The site on this target, the signal recognition particle 19 kDa protein from Aeropyrum, mixes acidic and basic side chains with hydrophobic patches and exposed backbone. A binder has to cover the hydrophobic parts while giving a partner to each polar group it takes away from water. The structures and effects described here all came from computation, and none was checked by experiment.

The target sequence was: MVFLREKEGPSGGSGRRIILWPAYFDSTLPRRLGRRVPRDMGVPSPKPEDVAEAARRAGFEAVVEESSYPRLWWRVRRRIVVLAPEDVSKTDIIKAVATELRKIAAARRKRS

The starting binder, an antibody Fv, was: VH: EVQLVQSGAELKKPGESLKISCKASGYSFTDSTIVWVRQMPGEGLEWMGSIYPKKSAPRYSLSFEGRVTFSVDKSTTTAYLQWSSLKVSDSAIYYCARRDVSDYYKPYFDPWGQGTLVTVSS VL: DIVMTQSPSSLSASVGDRVTITCRASQSVTYLFNWYQQKPGKAPKVLIYAADTLESGIPSRFSGSGSGSHFTLTISSLQPEDFATYYCQEFNYSTPSTFGQGTKVEIK

The predicted pose of the binder on its target:
Amino acid sequence: MVFLREKEGPSGGSGRRIILWPAYFDSTLPRRLGRRVPRDMGVPSPKPEDVAEAARRAGFEAVVEESSYPRLWWRVRRRIVVLAPEDVSKTDIIKAVATELRKIAAARRKRS
Amino acid sequence: EVQLVQSGAELKKPGESLKISCKASGYSFTDSTIVWVRQMPGEGLEWMGSIYPKKSAPRYSLSFEGRVTFSVDKSTTTAYLQWSSLKVSDSAIYYCARRDVSDYYKPYFDPWGQGTLVTVSS
Amino acid sequence: DIVMTQSPSSLSASVGDRVTITCRASQSVTYLFNWYQQKPGKAPKVLIYAADTLESGIPSRFSGSGSGSHFTLTISSLQPEDFATYYCQEFNYSTPSTFGQGTKVEIK
């Protein structure tokens, strides 16, 4: 799915790309290592695909993006790109994604 | 009291320009988004687009891109909807509405203006 | 783009009847799904937001349900003031919003 502003965004307006890292929501990490929500609002070791799905459930277009690096010892890091209008803050997006991510995690526990 | 008051009905001929207004009061104009909705005679509601006054950032639906222009005047807390050349098919009621940006979970439109009837006939 | 199809497009009902209106989206949509009421000559008024949450001041006979691509508005006991046209709306922060075509509820 391609949703870059120039290709898939709303007509006649501008959107912005908001980057979310899975660590923002990771209840197993301290804040110094990237967590941006309280631990009780996070999930353990969230997958990038689940963060993207949470963003979609929260009312946004979102895709998983891979960091590509030519040096062989560098790790590939995956992040979520969210298309957001000018009237929504990154803080609100993070809160909404955290809420939906917890629902996804809860549904998985019921299936196991 | 949060209000949106629209300019009065318009009777126009094809090819004429038109600019209608939506005056906002009772809230911080830059803390909400103004939405425009068309309702053709006997038809349903159609989202035309929106403008965020704080950044003067318009967004248009594909159907209206290039057909209309949204603008705002922050000093008068007024939003505008504008055509450069009207067609008979532009005959409709045009509503402005507010979307409160402070509540993420309530992106519905409230309040609405009373509507502006635009009649385009030769 | 998303197409929102309401069923039925019109109906006749009596005071006291249970009325159900459905809205189907051409693809899965979010919880940011709303229902509006519009009376003749008036602007629309929001009834339900977030698929199932009743707006403040709206009577409890109105309820909403659904998720994904199928949503329902129910009026448990129709009152004289409920004869109006009802619209569903999907909202997405990243893309244009879409209304359903409307359902006219008439007295019979």
């Amino acid at each position: 799915m391609v949703f870059l502003r120039e290709k898939e965004g709303p007509s006649g307006g501008s959107g912005r790309r908001i980057i979310l890292w899975p660590a923002y929501f990771d209840s197993t990490l301290p804040r110094r290592l990237g967590r941006r929500v309280p631990r009780d609002m996070g999930v353990p070791s969230p997958k990038p695909e689940d963060v993207a799905e949470a963003a979609r459930r929260a009312g946004f277009e979102a895709v998983v993006e891979e960091s590509s690096y030519p040096r062989l010892w560098w790790r590939v890091r995956r992040r979520i790109v969210v298309l957001a209008p000018e009237d929504v803050s990154k803080t609100d997006i993070i809160k909404a994604v955290a809420t939906e991510l917890r629902k996804i995690a809860a549904a998985r526990r019921k299936r196991s | 009291e949060v209000q949106l008051v629209q300019s009065g009905a318009e009777l126009k001929k094809p090819g004429e320009s038109l600019k209608i207004s939506c005056k906002a009061s009772g809230y911080s104009f830059t803390d909400s988004t103004i939405v425009w909705v068309r309702q053709m005679p006997g038809e349903g509601l159609e989202w035309m687009g929106s403008i965020y006054p704080k950044k003067s950032a318009p967004r248009y639906s594909l159907s209206f891109e290039g057909r209309v222009t949204f603008s705002v005047d922050k000093s008068t807390t007024t939003a505008y909807l504008q055509w450069s050349s009207l067609k008979v098919s532009d005959s409709a009621i045009y509503y402005c509405a507010r979307r409160d940006v402070s509540d993420y979970y309530k992106p519905y439109f409230d309040p609405w203006g009373q509507g502006t009837l635009v009649t385009v006939s030769s | 783009d998303i197409v929102m199809t309401q069923s039925p497009s019109s109906l006749s009902a009596s005071v006291g009847d249970r009325v159900t209106i459905t809205c189907r989206a051409s693809q899965s949509v979010t919880y940011l799904f709303n229902w509006y009421q519009q009376k003749p000559g008036k602007a629309p008024k929001v009834l339900i937001y977030a698929a199932d949450t009743l707006e403040s001041g709206i009577p409890s006979r109105f309820s909403g349900s659904g998720s994904g691509s199928h949503f329902t508005l129910t009026i448990s006991s129709l009152q004289p003031e409920d004869f109006a046209t009802y619209y569903c709306q999907e909202f997405n922060y990243s893309t244009p919003s879409t209304f359903g075509q409307g359902t006219k509820v008439e007295i019979k």

Residues are numbered sequentially along each chain, rather than by an antibody convention. Each round altered the template, meaning the best design up to that point.

## Round 1: heavy R99T

Heavy R99, in CDR-H3, formed a salt bridge with target D87. Under R99T, the predicted affinity fell sharply, and no reliable pose emerged. Threonine is short and neutral, so the change probably deprived the aspartate of its counter-charge as heavy T33, Y52 and V101 closed around it.

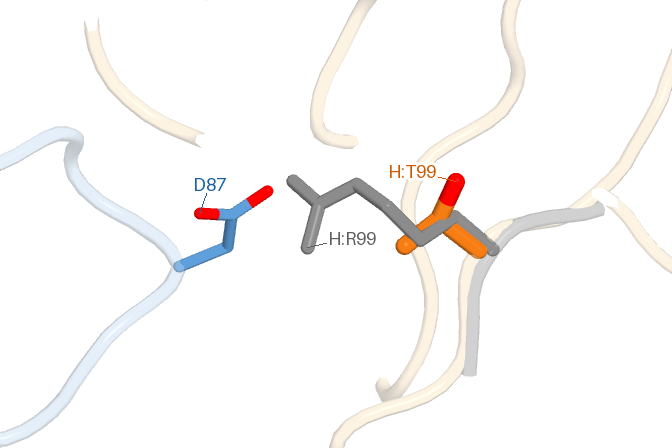
Heavy R99T near target D87, laid onto the earlier pose, with the old side chain gray, the new one orange and target residues blue. Here and below, any dashes link polar atoms that lie close in one sampled model; the description keeps to bonds found in a majority of the models.

## Round 2: light S94K

Light S94, in CDR-L3, lay against target F60, E61 and L83 and hydrogen-bonded to the backbone of the last two. The S94K variant's affinity was estimated to be far below the template's, and the complex could not be placed with confidence. Lysine might seem a natural partner for a glutamate, but it probably could neither fit the serine's space nor replace its short-range hydrogen bonds.

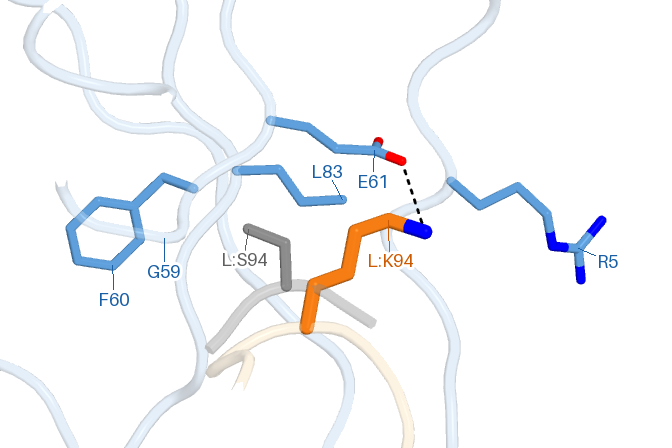
Light S94K with target R5, G59, F60, E61 and L83.

## Round 3: heavy Y105A and light S94F

Heavy Y105A trimmed a CDR-H3 tyrosine that only grazed target A96 and T99, while light S94F put a ring in place of the serine bonded to the target backbone. This form was predicted to grip the target much less tightly and had no dependable pose. Crowding at light 94 would fit the lysine result, but the two changes could not be separated.

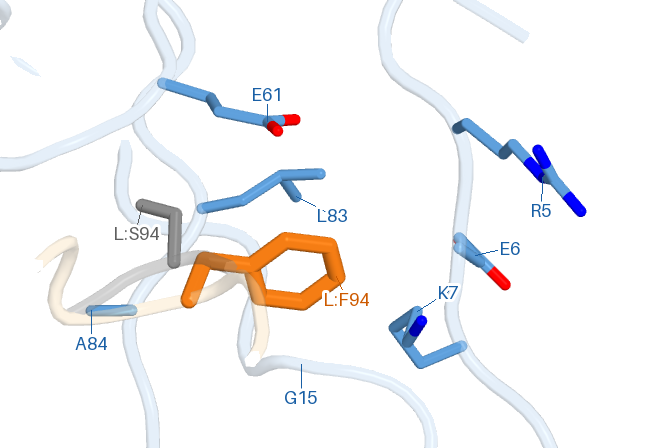
Light S94F with target residues including E61, L83 and A84.

## Round 4: light Y31N

Light Y31, in CDR-L1, brushed target R57 and E100. With Y31N, the modelled association was favored over the template's, and the change was kept. The asparagine made no steady contact, so the contacts did not explain the gain. Perhaps a small polar group was easier to accommodate near these charges than a loosely engaged ring.

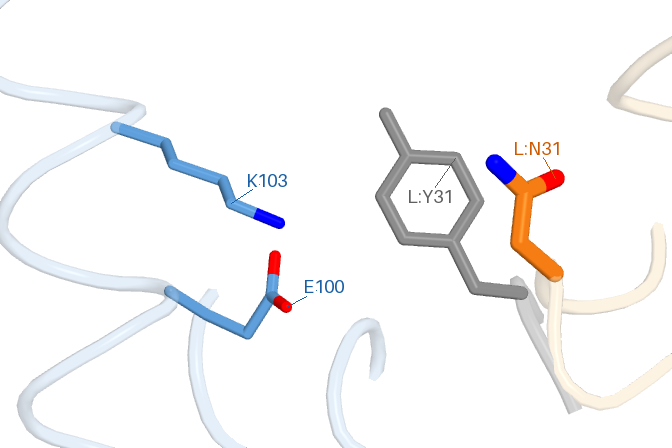
Light Y31N with target E100 and K103.

## Round 5: light T95R

Light T95, in CDR-L3, rested against target E61 without balancing its charge. Under T95R, the computed affinity rose, and this variant became the template. The pose shifted and the arginine formed a salt bridge with E61. That pairing was the likely source of the gain, since it added a counter-charge while leaving the neighboring serine in place.

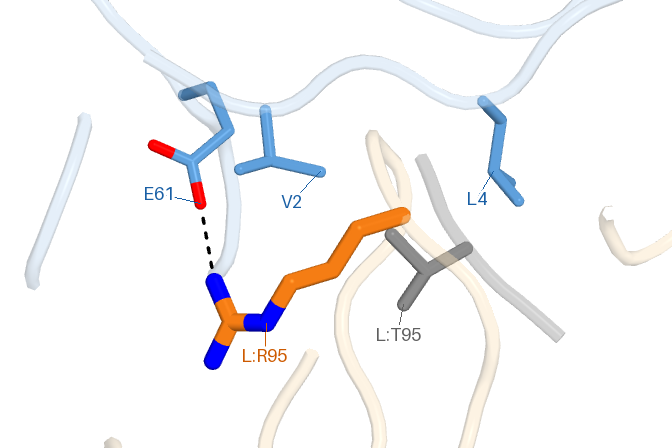
Light T95R with target V2, L4 and E61.

## Round 6: heavy R59W

In this template, heavy R59 of CDR-H2 lay against target E6 and P85 and formed a salt bridge with E6. The R59W variant's affinity was estimated to be close to the template's, so the arginine stayed. The tryptophan leaned on target S14 in a shifted pose. Heavy Y104 moved its hydrogen bond from the backbone of target A96 to that of A58 and picked up F60. Either the E6 bridge was worth little, or the new contacts made up for it.

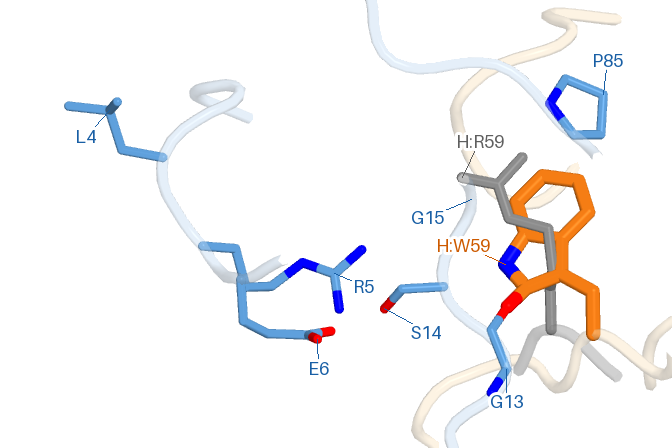
Heavy R59W with target residues including E6, S14 and P85.

## Round 7: heavy S56F

Heavy S56, also in CDR-H2, had no lasting contact with the target. The S56F form was expected to hold on about as tightly and was not adopted. The phenylalanine found no steady partner either, although the pose shifted and heavy Y104 again exchanged the backbone of target A96 for that of A58. A ring with nothing to cover presumably had little to contribute.

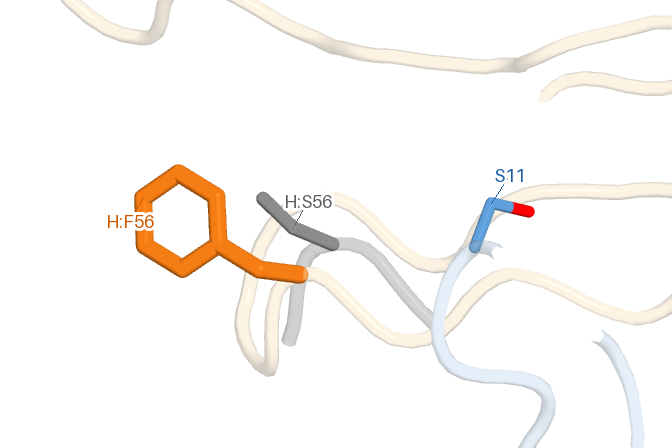
Heavy S56F with target S11.

## Round 8: heavy S56R and light S94H

Heavy S56R added charge at that unengaged position, and light S94H replaced the serine nestled against target F60, E61 and L83. For this pair, the predicted association was strongly disfavored relative to the template, and the pose was uncertain. Histidine can form hydrogen bonds but needs much more room than serine. That made it the likelier cause, though the arginine was never tried alone.

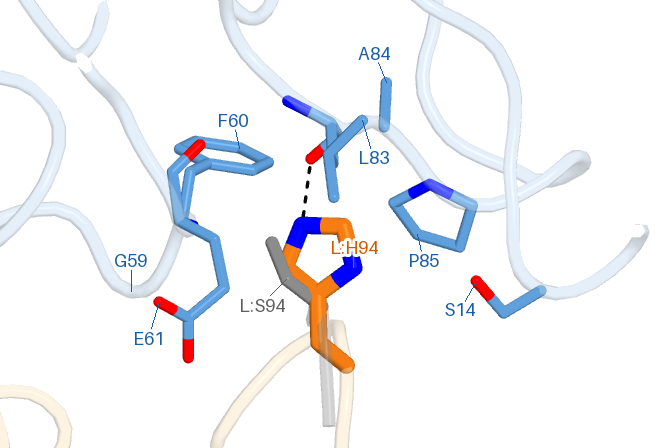
Light S94H with target residues including F60, E61, L83 and P85.

## Round 9: light S94V

Light S94V exchanged the same serine, with its bonds to the backbone of target E61 and L83, for a small, branched hydrophobic residue. The modelled affinity dropped steeply. Valine still touched target F60, E61 and L83, but both hydrogen bonds were gone. So were the salt bridge from light R95 to target E61 and the bond from heavy Y104 to target A96. Filling the space was apparently no substitute for satisfying the target's backbone.

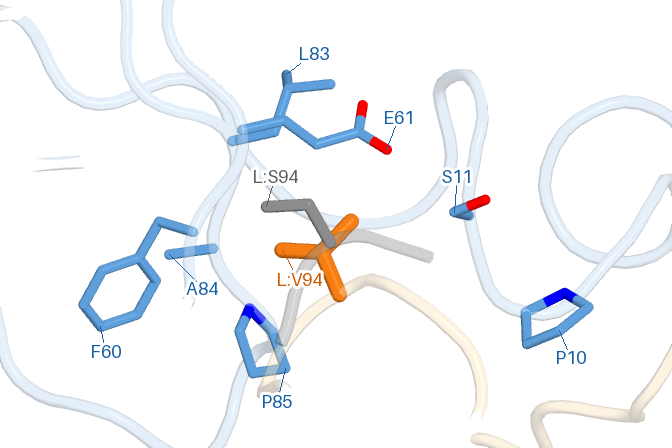
Light S94V with target residues including F60, E61 and L83.

## Round 10: heavy Y105R and light T30S

Heavy Y105R replaced a tyrosine that by now only skimmed target T99, and light T30S removed a methyl group from a CDR-L1 residue resting on target R57. The variant's affinity was estimated to be higher than the template's, and both changes were carried forward.

The serine stayed on R57, while the new arginine had no steady contact. As the pose shifted, light L32 settled onto target G59, and heavy Y104 lost its bond to the backbone of target A96. A better seating of CDR-L1 may have helped, but neither change could be credited alone.

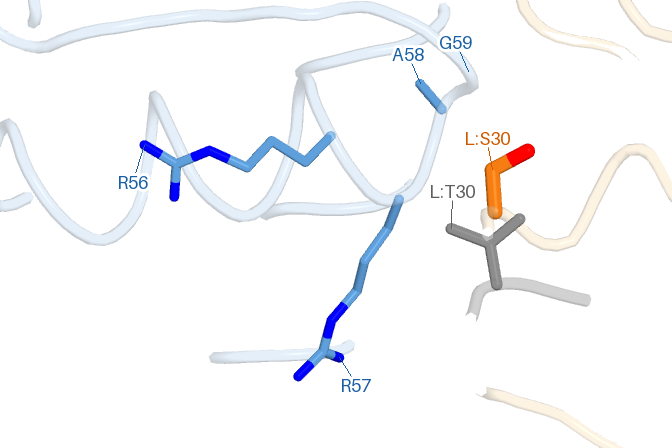
Light T30S with target R56, R57, A58 and G59.

## Round 11: light Y93L

Light Y93, in CDR-L3, covered target F60, P85 and V88 and made a main-chain hydrogen bond with the backbone of G59. The Y93L form was predicted to bind far more weakly.

Leucine kept all those contacts, so they alone did not account for the loss. The pose shifted, with light S30 leaving target R57 and heavy Y104 leaving target D92 for A58 and E100. Heavy K55 also gained a bond to the backbone of target E86. Possibly a broad, flat ring seated this patch in a way leucine could not.

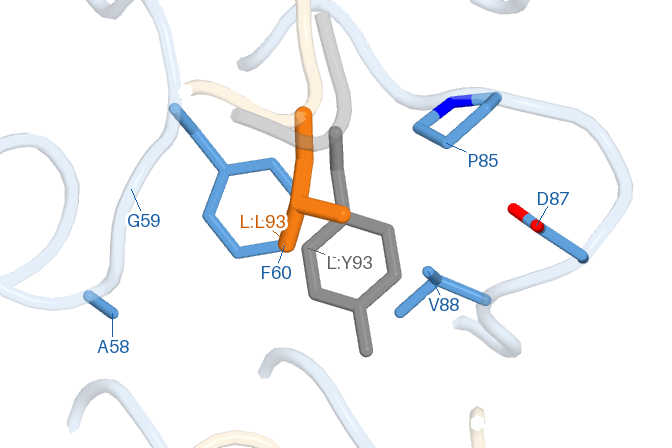
Light Y93L with target residues including G59, F60, P85 and V88.

## Round 12: heavy A57S

Heavy A57, in CDR-H2, sat against target E86. With A57S, the computed association was on par with the template's, and alanine was retained. The serine did hydrogen-bond to E86, but that bond probably just replaced ones both groups could already make with water.

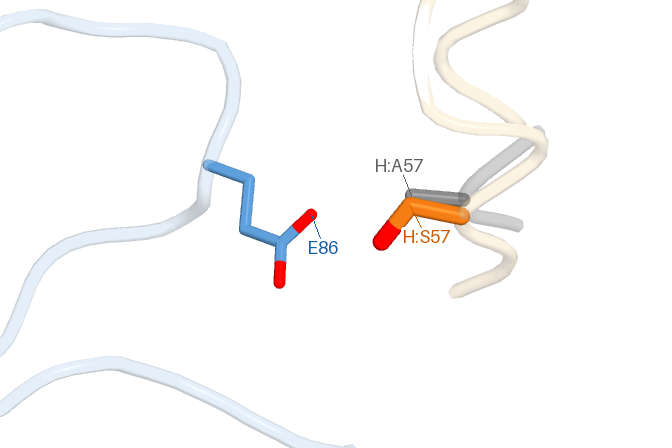
Heavy A57S with target E86.

## Round 13: light S94G

Light S94G removed the side chain that fitted against target F60, E61 and L83. The predicted affinity moved downward. Glycine only grazed target G9, P10, E61 and L83, and the two hydrogen bonds disappeared. In the shifted pose, light N92 met target F60 and light R95 lay closer against target E61. The loss was milder than with larger residues, suggesting that the hydroxyl mattered and that extra bulk carried a further cost.

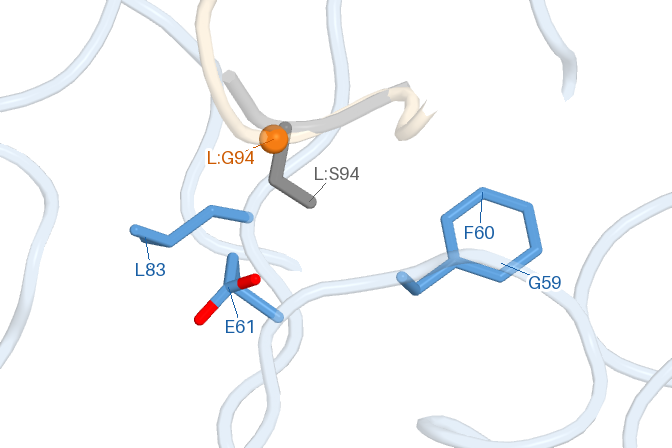
Light S94G with target G59, F60, E61 and L83.

## Round 14: light Y93W

Light Y93W enlarged the ring lying over target F60, P85 and V88. The variant's affinity was estimated to be near the template's, so tyrosine remained. Tryptophan preserved those contacts and the backbone bond to target G59, and it also leaned on that glycine. Meanwhile, light L32 lost G59 and light S94 lost target F60. The larger ring seemed to suit the patch, gaining about as much as its neighbors gave up.

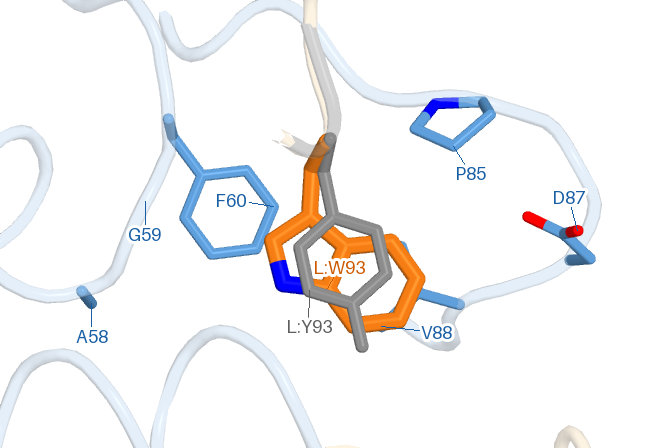
Light Y93W with target residues including G59, F60, P85 and V88.

## Round 15: light Y93E

Light Y93E put an acid in place of the tyrosine on that same hydrophobic patch. This form was expected to grip less tightly. Glutamate kept the backbone bond and touched target G59, F60 and P85, but it lost V88 and brought its charge close to D87. The pose shifted much as with leucine, and light L32 also left G59. Repulsion probably contributed, but since neutral leucine had fared worse still, the missing ring was the better common explanation.

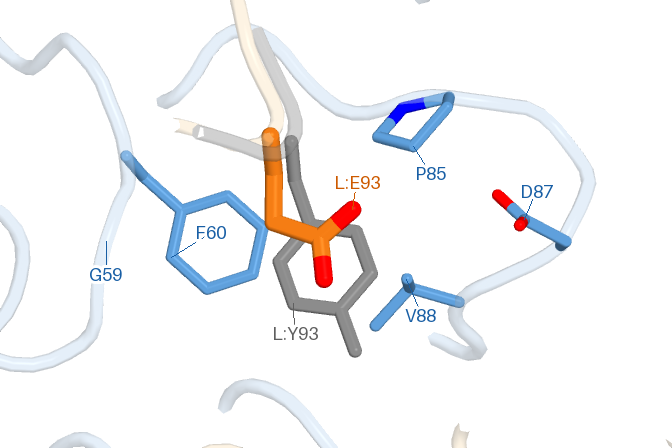
Light Y93E with target G59, F60, P85, D87 and V88.

## Round 16: heavy P107Q

Heavy P107, in CDR-H3, made no steady contact with the target. With P107Q, the modelled association was level with the template's, and the proline stayed. Glutamine found no partner of its own. Heavy Y104 traded target D92 for A58, T99 and E100, and light S94 lost target F60, rearrangements that apparently balanced out.

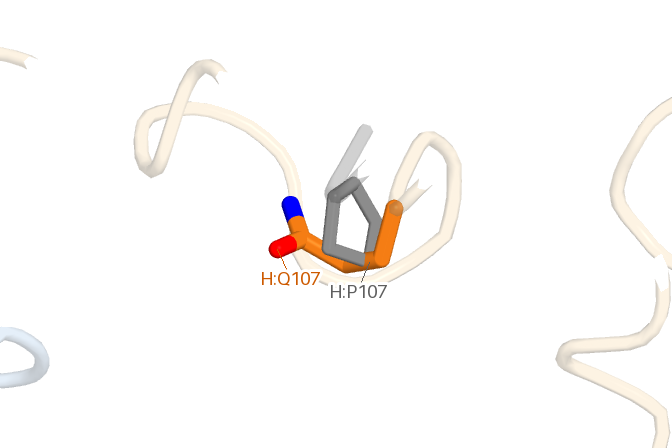
Heavy P107Q, with no target residue near enough to be drawn.

## What the target asked of a binder

The best design came from round 10 and carried light T30S, Y31N and T95R with heavy Y105R. It had a confidently modelled interface and was predicted to bind far better than the starting antibody.

Its sequence was: VH: EVQLVQSGAELKKPGESLKISCKASGYSFTDSTIVWVRQMPGEGLEWMGSIYPKKSAPRYSLSFEGRVTFSVDKSTTTAYLQWSSLKVSDSAIYYCARRDVSDYRKPYFDPWGQGTLVTVSS VL: DIVMTQSPSSLSASVGDRVTITCRASQSVSNLFNWYQQKPGKAPKVLIYAADTLESGIPSRFSGSGSGSHFTLTISSLQPEDFATYYCQEFNYSRPSTFGQGTKVEIK

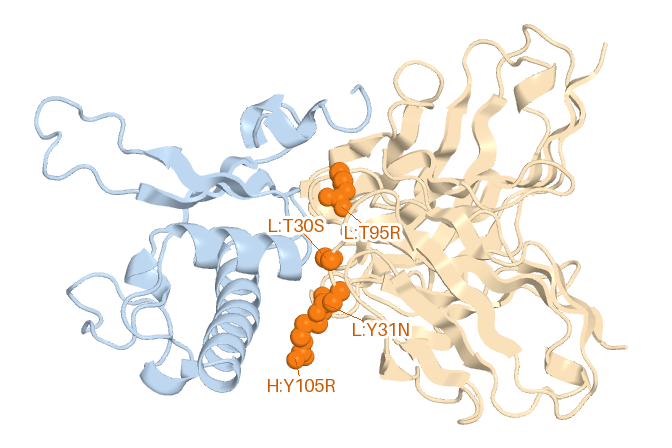
The final complex, with the target pale blue, the binder pale orange and the side chains that differ from the start as orange spheres.

The predictions favored a binder anchored by CDR-L3 along target G59 to E61 and by the heavy chain around target D87. Light 93 needed an aromatic ring, tyrosine or tryptophan, over target F60, P85 and V88. Light 94 needed serine, small enough to fit and able to bond to the backbone of target E61 and L83. Arginines at light 95 and heavy 99 supplied counter-charges for target E61 and D87, respectively.

In CDR-L1, the preferred design had small polar residues, with light S30 on target R57 and light N31 hydrogen-bonded to target E100 in the final model, a contact not evident when it was introduced. Heavy Y104 ended against target D92, K95 and A96, but it changed partners often and was never itself replaced.

The changes to avoid, by these predictions, were enlarging light 94 or removing its hydroxyl, giving up the ring at light 93, and losing the arginine at heavy 99. The single changes at heavy 56, 57, 59 and 107 were tolerated but brought no computed gain, even when one added a hydrogen bond.